User: The target is bacterial lipoprotein signal peptidase.

Target sequence: MKSESEMIAAVTQWVEDVVIGLNLCPFARKPQRAGLVRYQVSGARDEEALLADMAYECGLLAELPASELETTLIIVPGCLAAFEDYNQFLDLAEALIAHLGYTGEFQLASFHPDYQFAGTEPGDAENLTNRAPYPVLHLIREASIEKVLAHYPDPEAIPEHNIRRVSALSADERARLFPYLFGGHLSGG

Starting minibinder sequence: MRGRRPGQSPAEDVADLFFDLIMEELPDLSEEEVDALIEEFVRETGEPPTSRAAYRRFLRFAEERRR

Modelled complex:
Amino acid sequence: MKSESEMIAAVTQWVEDVVIGLNLCPFARKPQRAGLVRYQVSGARDEEALLADMAYECGLLAELPASELETTLIIVPGCLAAFEDYNQFLDLAEALIAHLGYTGEFQLASFHPDYQFAGTEPGDAENLTNRAPYPVLHLIREASIEKVLAHYPDPEAIPEHNIRRVSALSADERARLFPYLFGGHLSGG
Amino acid sequence: MRGRRPGQSPAEDVADLFFDLIMEELPDLSEEEVDALIEEFVRETGEPPTSRAAYRRFLRFAEERRR
Repeated sequence: MKSESEMIAAVTQWVEDVVIGLNLCPFARKPQRAGLVRYQVSGARDEEALLADMAYECGLLAELPASELETTLIIVPGCLAAFEDYNQFLDLAEALIAHLGYTGEFQLASFHPDYQFAGTEPGDAENLTNRAPYPVLHLIREASIEKVLAHYPDPEAIPEHNIRRVSALSADERARLFPYLFGGHLSGG
Repeated sequence: MRGRRPGQSPAEDVADLFFDLIMEELPDLSEEEVDALIEEFVRETGEPPTSRAAYRRFLRFAEERRR
């Protein structure tokens, strides 16, 4: 049984090594370096409780300026273990953001250990771009993303570049960067 | 279409979300009629319509009551 601090450490390591380290999200480096990322483990064991946690976290982001809290990752160890359940939940999560009046204020990025893009096989390398150690709901300020993307000549190409980057990883690199997915020790037998 | 109240809890936000989703799906019903159906549904099933599965069960329940 993992403690909350162990879960936060795993997600933080994933953000540092994969999201930032492979440059998958141009937004992530600055708030991580500045200590402005909130990592919150949700105790929710069902969708209702998770939506309530999400509403609370949206409220906190609305209350605080970005200079105190830039972005929040909600870590979800207690439900949505099946990717299909997680993926269906995202419609409710988006509806909640709109219902609370935060359309255009916050957007949601999605991550899951078994993340699978439509039209792919589960083992396709491109799915790695969104595979975190736990289900994660990432709440992002629209204003923060707009600032970063103002310097990008072609932000629509980011998903394609990310797919190419993860597809080029060697088996050794995948084992190192995604130990929660490739948990067997290859060299230690 | 209920407005948010000052000091409304996250749990109340979730309940209001599902209430609004129900109102959108059953536009011929008044808020009072939807409240009454929700109260009846909770009495019969023991759960409020505040998960995706319970929401789908509620919609079927409401359709059967409207025949």

Advisor: All structures and binding outcomes discussed here are computed predictions, not measurements.

User: What does R52S do to the binder?

Advisor: R52S makes it a better predicted binder. Arg52, in the binder's third helix, lies against the target's Gln88 and Leu92 and forms a backbone hydrogen bond to the target's Glu47. Serine gives up that packing but keeps the backbone bond and adds a side-chain hydrogen bond to Glu47. A short hydroxyl group probably suits the nearby carboxylate. This design becomes the reference, the best so far, on which the next step builds.

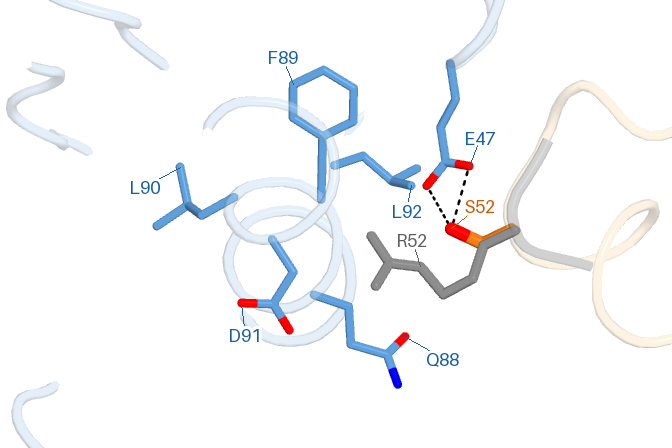
R52S is shown with the old side chain in gray, the new one in orange and target residues, including Glu47, Gln88 and Leu92, in blue. These views use one predicted model apiece and draw its polar contacts as dashes; only those that persist from model to model count as bonds in the text.

User: What about E47K, at the binder's own Glu47?

Advisor: E47K ranks about level with the reference and is not kept. Neither glutamate nor lysine holds a lasting contact with the target from this loop position, which may be why reversing the charge matters so little.

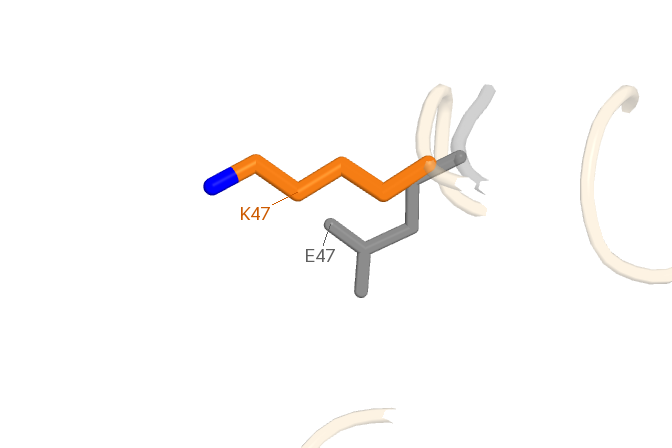
The binder's E47K mutation is shown, with no target residue near enough to draw.

User: How do G3E and A11E fare together?

Advisor: The pair scores about the same as the reference. Binder position 3, in a loop, has no stable target contact as glycine or glutamate. In the first helix, Ala11 only grazes the target's Ala52, while the longer Glu11 rests against it. That closer contact brings no evident gain, and the reference stays.

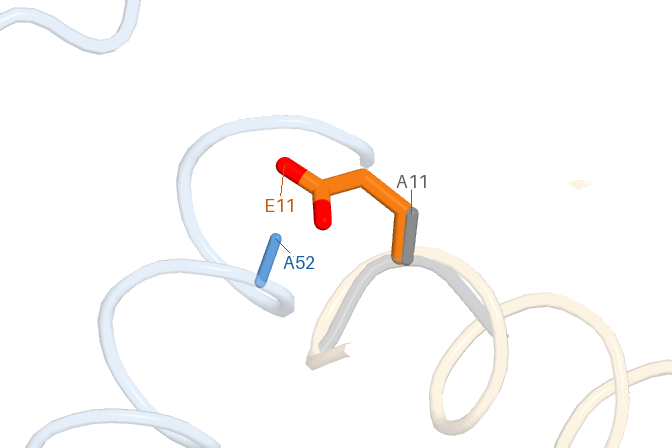
A11E appears beside the target's Ala52.

User: And S52F?

Advisor: S52F gives a poorer predicted binder. Phenylalanine retains the backbone bond to the target's Glu47 and leans on its Gln88, but has no hydroxyl to reproduce serine's side-chain bond. The added packing apparently fails to compensate at this polar site, so the binder keeps Ser52.

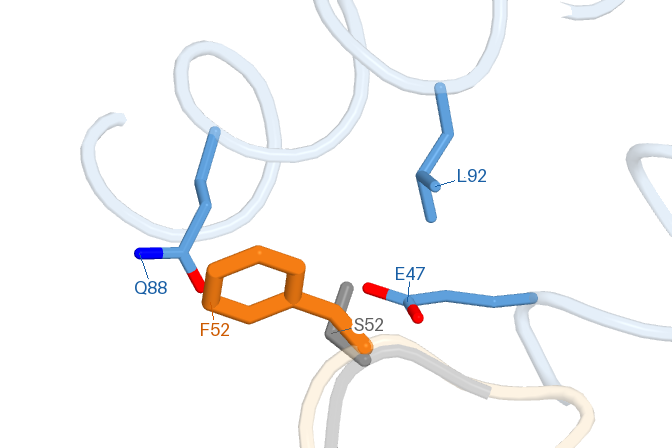
S52F is drawn with the target's Glu47, Gln88 and Leu92.

User: What happens with L17V?

Advisor: L17V ranks far lower than the reference and is dropped. Leu17, in the binder's first helix, nestles against Ala95, Leu96 and His99 on a target helix. With valine, the binder cannot be placed reliably on the target, so there are no new contacts to interpret. Valine is still hydrophobic, but it is shorter, branches closer to the backbone and is less favorable in helices. Leucine's reach and shape probably matter here.

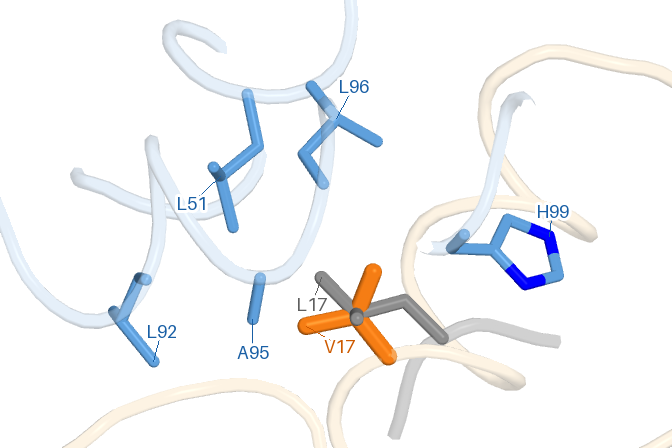
L17V is shown among the target's Leu51, Leu92, Ala95, Leu96 and His99.

User: Where does G3R with S52R land?

Advisor: It scores below the reference, and neither mutation is kept. Binder position 3 still has no settled partner. Arg52 trades serine's hydrogen bonds to the target's Glu47 for a salt bridge, hydrogen-bonds to the target's Gln88, and lies along Gln88 and Leu92. Those contacts look attractive and do not explain the decline. The result does agree with the first step, where serine alone outranks arginine.

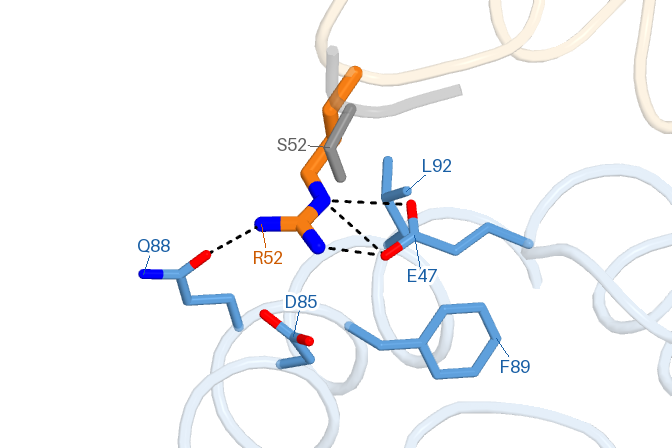
S52R is pictured near target residues including Glu47, Gln88 and Leu92.

User: What is the effect of D16N?

Advisor: D16N leaves the ranking essentially unchanged. Aspartate and its neutral counterpart asparagine both just brush the target's His99 from the binder's first helix. The binder's Asp20 gains some packing against that histidine, without apparent benefit. The reference stands.

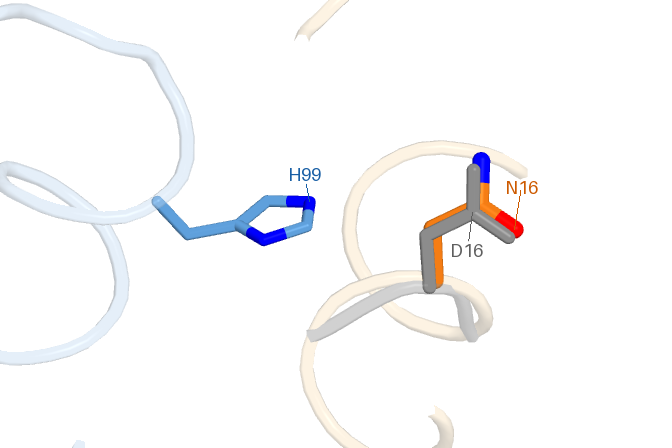
D16N is shown next to the target's His99.

User: How about A11E together with D20N?

Advisor: This combination ranks higher and becomes the reference. Both mutations lie in the binder's first helix. Glu11 settles against the target's Ala52, which alanine hardly reaches, and Asn20 hydrogen-bonds to the target's His99 as aspartate does. Elsewhere, the binder's Arg4 picks up contact with the target's Leu100. Since A11E brings no gain alongside G3E, removing the charge at position 20 may contribute, but neither mutation is tested alone, so the credit belongs to the pair.

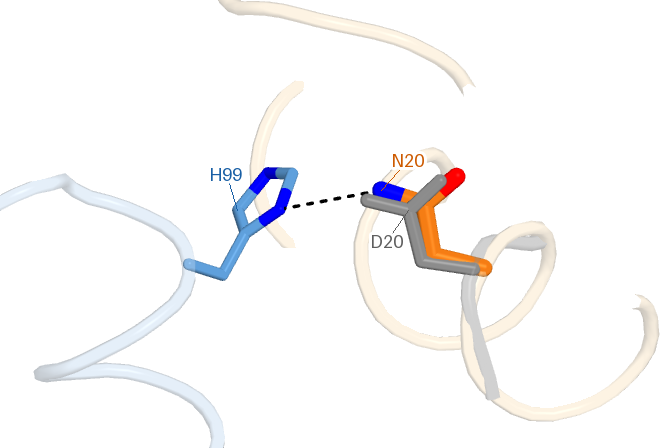
D20N is drawn with the target's His99.

User: What does Y55L do?

Advisor: With Y55L the design is a better predicted binder, and it takes over as the reference. Neither tyrosine nor leucine at this third-helix position touches the target consistently, but nearby binder residues gain contacts. Ser51 now meets the target's Glu47, Ser52 rests against the target's Gln88, and Arg56 hydrogen-bonds to that same glutamine. The effect is probably indirect: replacing the bulky ring may let this helix sit more snugly on the target.

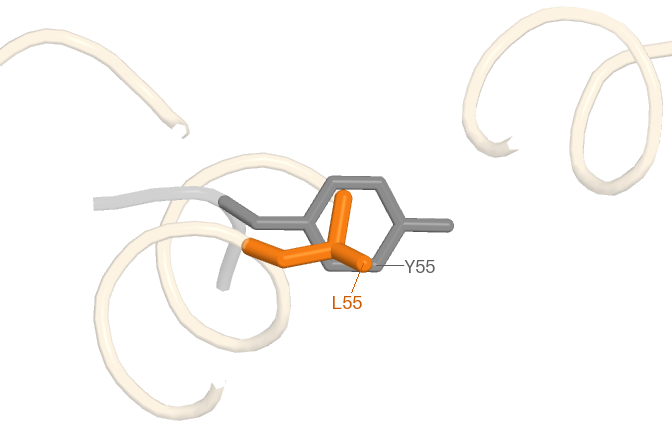
Y55L is shown, with no target residue close enough to include.

User: And R4P?

Advisor: R4P scores on a par with the reference and is not adopted. Proline touches the target's Leu100 from this binder loop just as arginine does, suggesting that the contact needs no positive charge. The bond from the binder's Arg56 to the target's Gln88 disappears with no clear net cost.

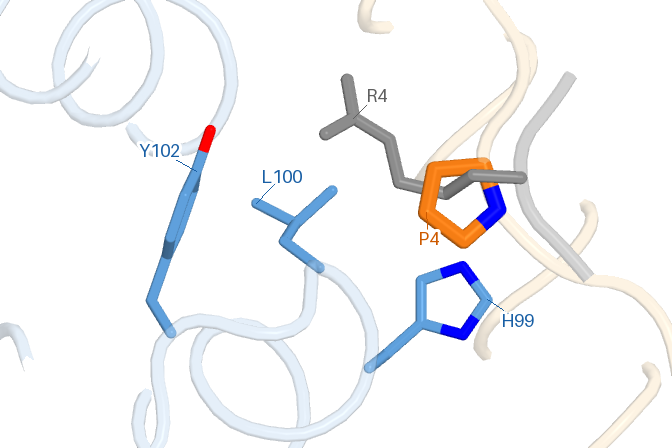
R4P appears with the target's His99, Leu100 and Tyr102.

User: What comes of pairing T50S with S52N?

Advisor: The pair is a comparable predicted binder, so the reference holds. In a binder loop, Ser50 preserves threonine's hydrogen bond and packing with the target's Glu48, plausibly because both carry a hydroxyl. Asn52 keeps the backbone bond to the target's Glu47 but loses the side-chain one, instead bonding to the backbone of the target's Gln88 and touching its Leu92. The binder's Asp13 also loses its backbone bond to the target's His99. Another compact polar residue seems acceptable at position 52, at least in this pairing.

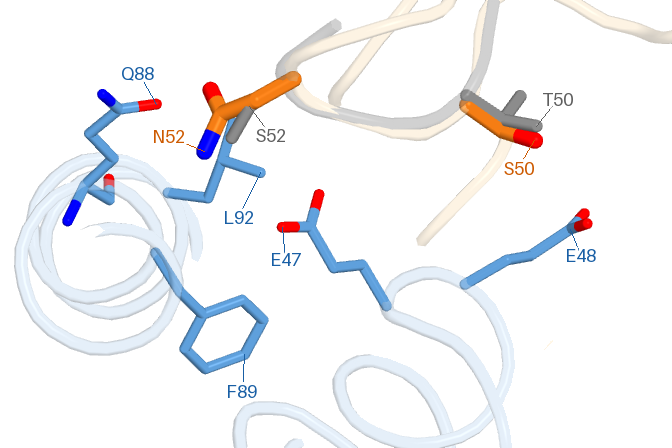
S52N and T50S are shown with target residues including Glu47, Glu48, Gln88 and Leu92.

User: How does D16S compare?

Advisor: D16S ranks about equally and is not carried forward. Serine forms a hydrogen bond to the target's His99, which aspartate only skims. The binder's Pro6 also gains contact with the target's His99 and Leu100, and the binder's Leu17 gains a backbone bond to that histidine. Meanwhile, the binder's Arg4 and Arg56 lose their respective contacts with Leu100 and Gln88 on the target. The gains and losses may cancel.

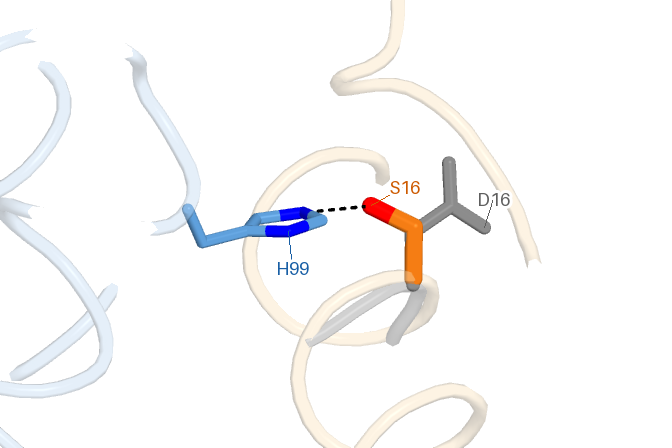
D16S is pictured beside the target's His99.

User: What about F18I?

Advisor: F18I scores much like the reference, which stays in place. Phe18, in the binder's first helix, sits against the target's Leu51 and Leu92, whereas isoleucine makes no persistent target contact. The binder's Leu21 comes to rest on the target's Ala95, perhaps making up the difference. The aromatic ring thus appears dispensable despite its place in the interface.

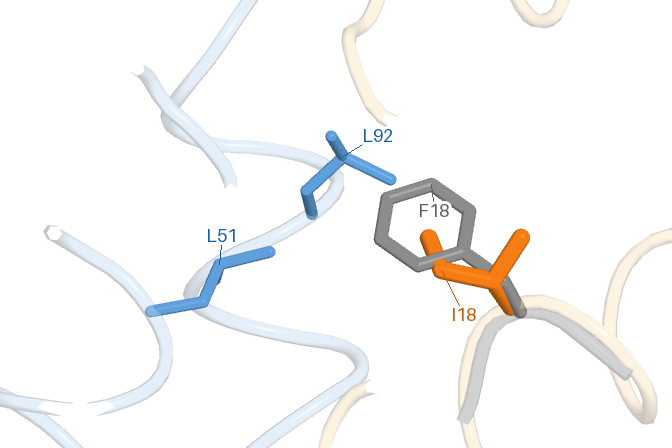
F18I is drawn with the target's Leu51 and Leu92.

User: What happens when D13E is combined with S52P?

Advisor: The result is a far poorer predicted binder and is discarded. In the binder's first helix, Glu13 preserves aspartate's backbone bond to the target's His99 and its packing against the target's Leu100. Pro52 touches the target's Glu47 and Leu92 but loses serine's hydrogen bonds, and the binder's Arg56 lets go of the target's Gln88. Proline has neither a backbone amide hydrogen nor a hydroxyl to offer Glu47, making it the likelier cause, although this step does not separate the mutations.

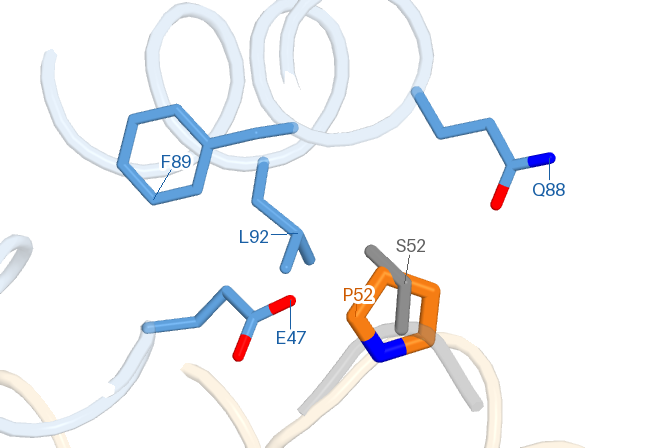
S52P is shown with the target's Glu47, Gln88, Phe89 and Leu92.

User: And R4I with L17Q?

Advisor: Together they score far below the reference, and neither is retained. In the reference, the binder's Arg4 touches the target's Leu100, and its Leu17 fits against the target's Ala95, Leu96 and His99. The variant has no trustworthy predicted placement, so its contacts are unknown. Putting polar glutamine on a largely hydrophobic patch is a plausible cause, given the L17V result and the tolerance for R4P, but a contribution from R4I cannot be excluded.

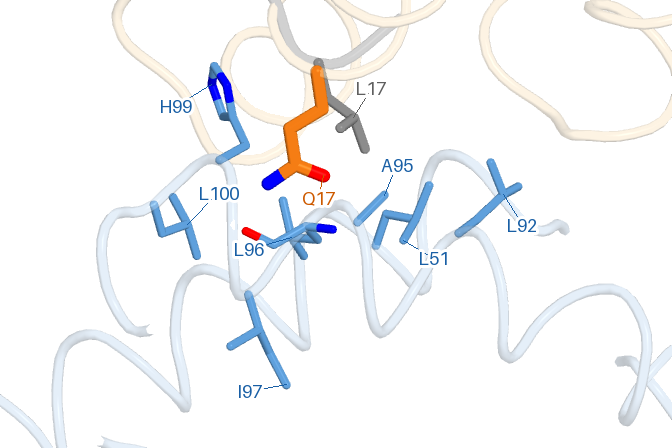
L17Q is overlaid on the earlier design's pose, near target residues including Ala95, Leu96 and His99.

User: How does E11I fare?

Advisor: E11I makes no appreciable difference to the ranking. In the current reference, the binder's Glu11 has only glancing contact with the target's Ala52, while isoleucine lies against the target's Glu48. This position seems to accept charged or hydrophobic side chains, and Glu11 stays.

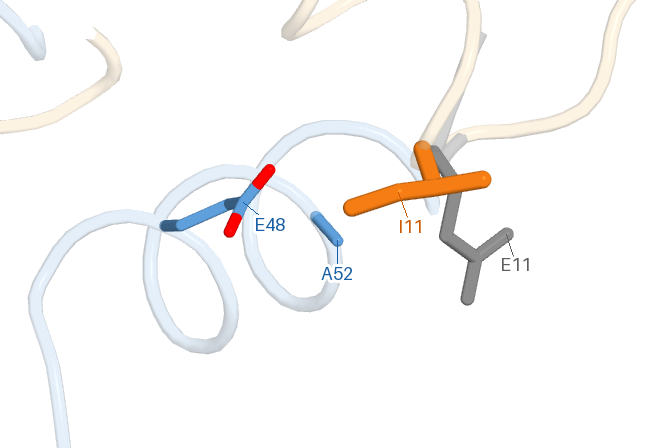
E11I appears with the target's Glu48 and Ala52.

User: What does R4H change?

Advisor: R4H ranks alongside the reference and does not replace it. Histidine touches the target's Leu100, as arginine and proline do from this binder loop. That contact appears to demand little of the side chain.

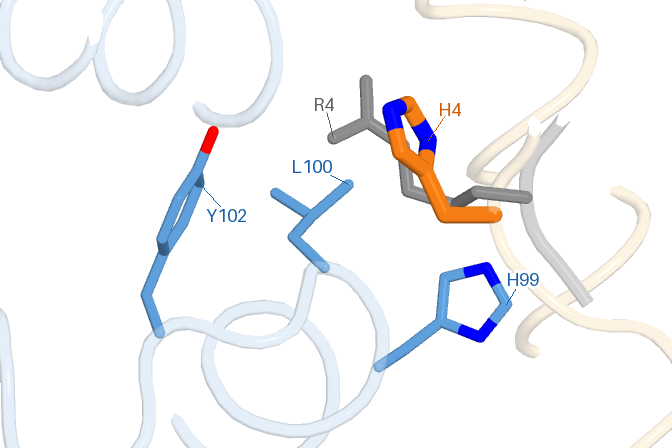
R4H is drawn near the target's His99, Leu100 and Tyr102.

User: What about F18W together with S52W?

Advisor: This pair ranks far lower and is not kept. The binder's Trp18 still meets the target's Leu92 but loses phenylalanine's contact with Leu51. The binder's Trp52 also lies on Leu92, giving up serine's bonds to the target's Glu47 and its contact with Gln88. The disturbance spreads: the binder's Leu17 leaves the target's His99 and picks up Leu51, while the binder's Asp13 loses its bond to His99 and Ser51 its contact with Glu47. The large rings may crowd the interface out of position, though neither can be blamed alone.

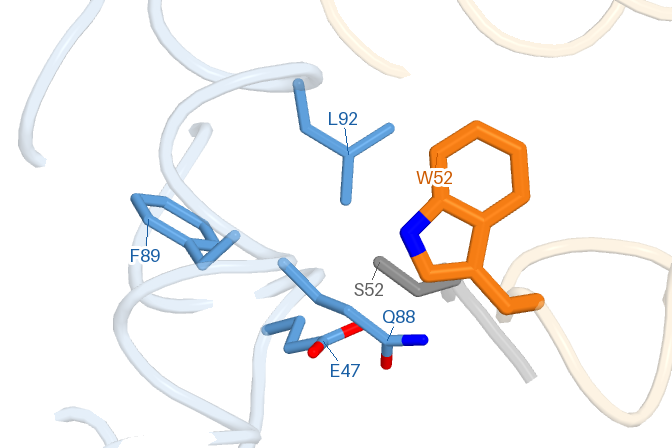
S52W is pictured with the target's Glu47, Gln88, Phe89 and Leu92.

User: Which design is best overall?

Advisor: It is the reference carrying R52S, A11E, D20N and Y55L, a far better predicted binder than the starting design, with a confidently modelled interface.

Final sequence: MRGRRPGQSPEEDVADLFFNLIMEELPDLSEEEVDALIEEFVRETGEPPTSSAALRRFLRFAEERRR

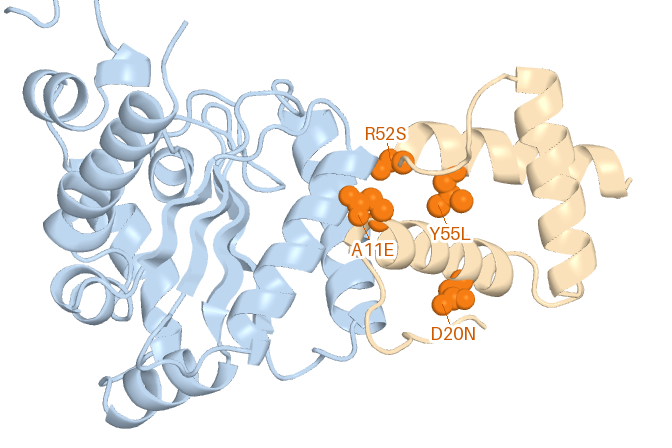
The whole final complex shows the target in pale blue and the binder in pale orange, with side chains that differ from the start as orange spheres.

User: What does this target want from a binder?

Advisor: The predictions favor a hydrophobic face on the binder's first helix. Leu17 appears central, fitting the target's Ala95, Leu96 and His99. The binder's Pro10 and Val14 cover the target's Leu51, Ala52 and Tyr56 between them, and its Phe18 reaches Leu51 and Leu92, though isoleucine is tolerated there. The binder's Asp13 and Arg4 adjoin the target's Leu100, with Asp13 also making a backbone bond to His99.

At the target's acidic Glu47 and Glu48, they favor compact hydrogen-bond donors: threonine at binder position 50 and serine at 52, with the Ser50 and Asn52 pair doing about as well. Leucine is preferred to tyrosine at binder position 55, apparently helping Ser51, Ser52 and Arg56 engage the target's Glu47 and Gln88. The binder's Glu11 and Asn20 are favored as a pair, although neither is a main contact in the final model, and positions 4, 11, 16 and 47 tolerate some variety.

The predictions argue against valine at binder position 17 and arginine or phenylalanine at 52. On the less certain evidence of paired mutations, they also disfavor glutamine at 17, proline at 52, and tryptophan at both 18 and 52.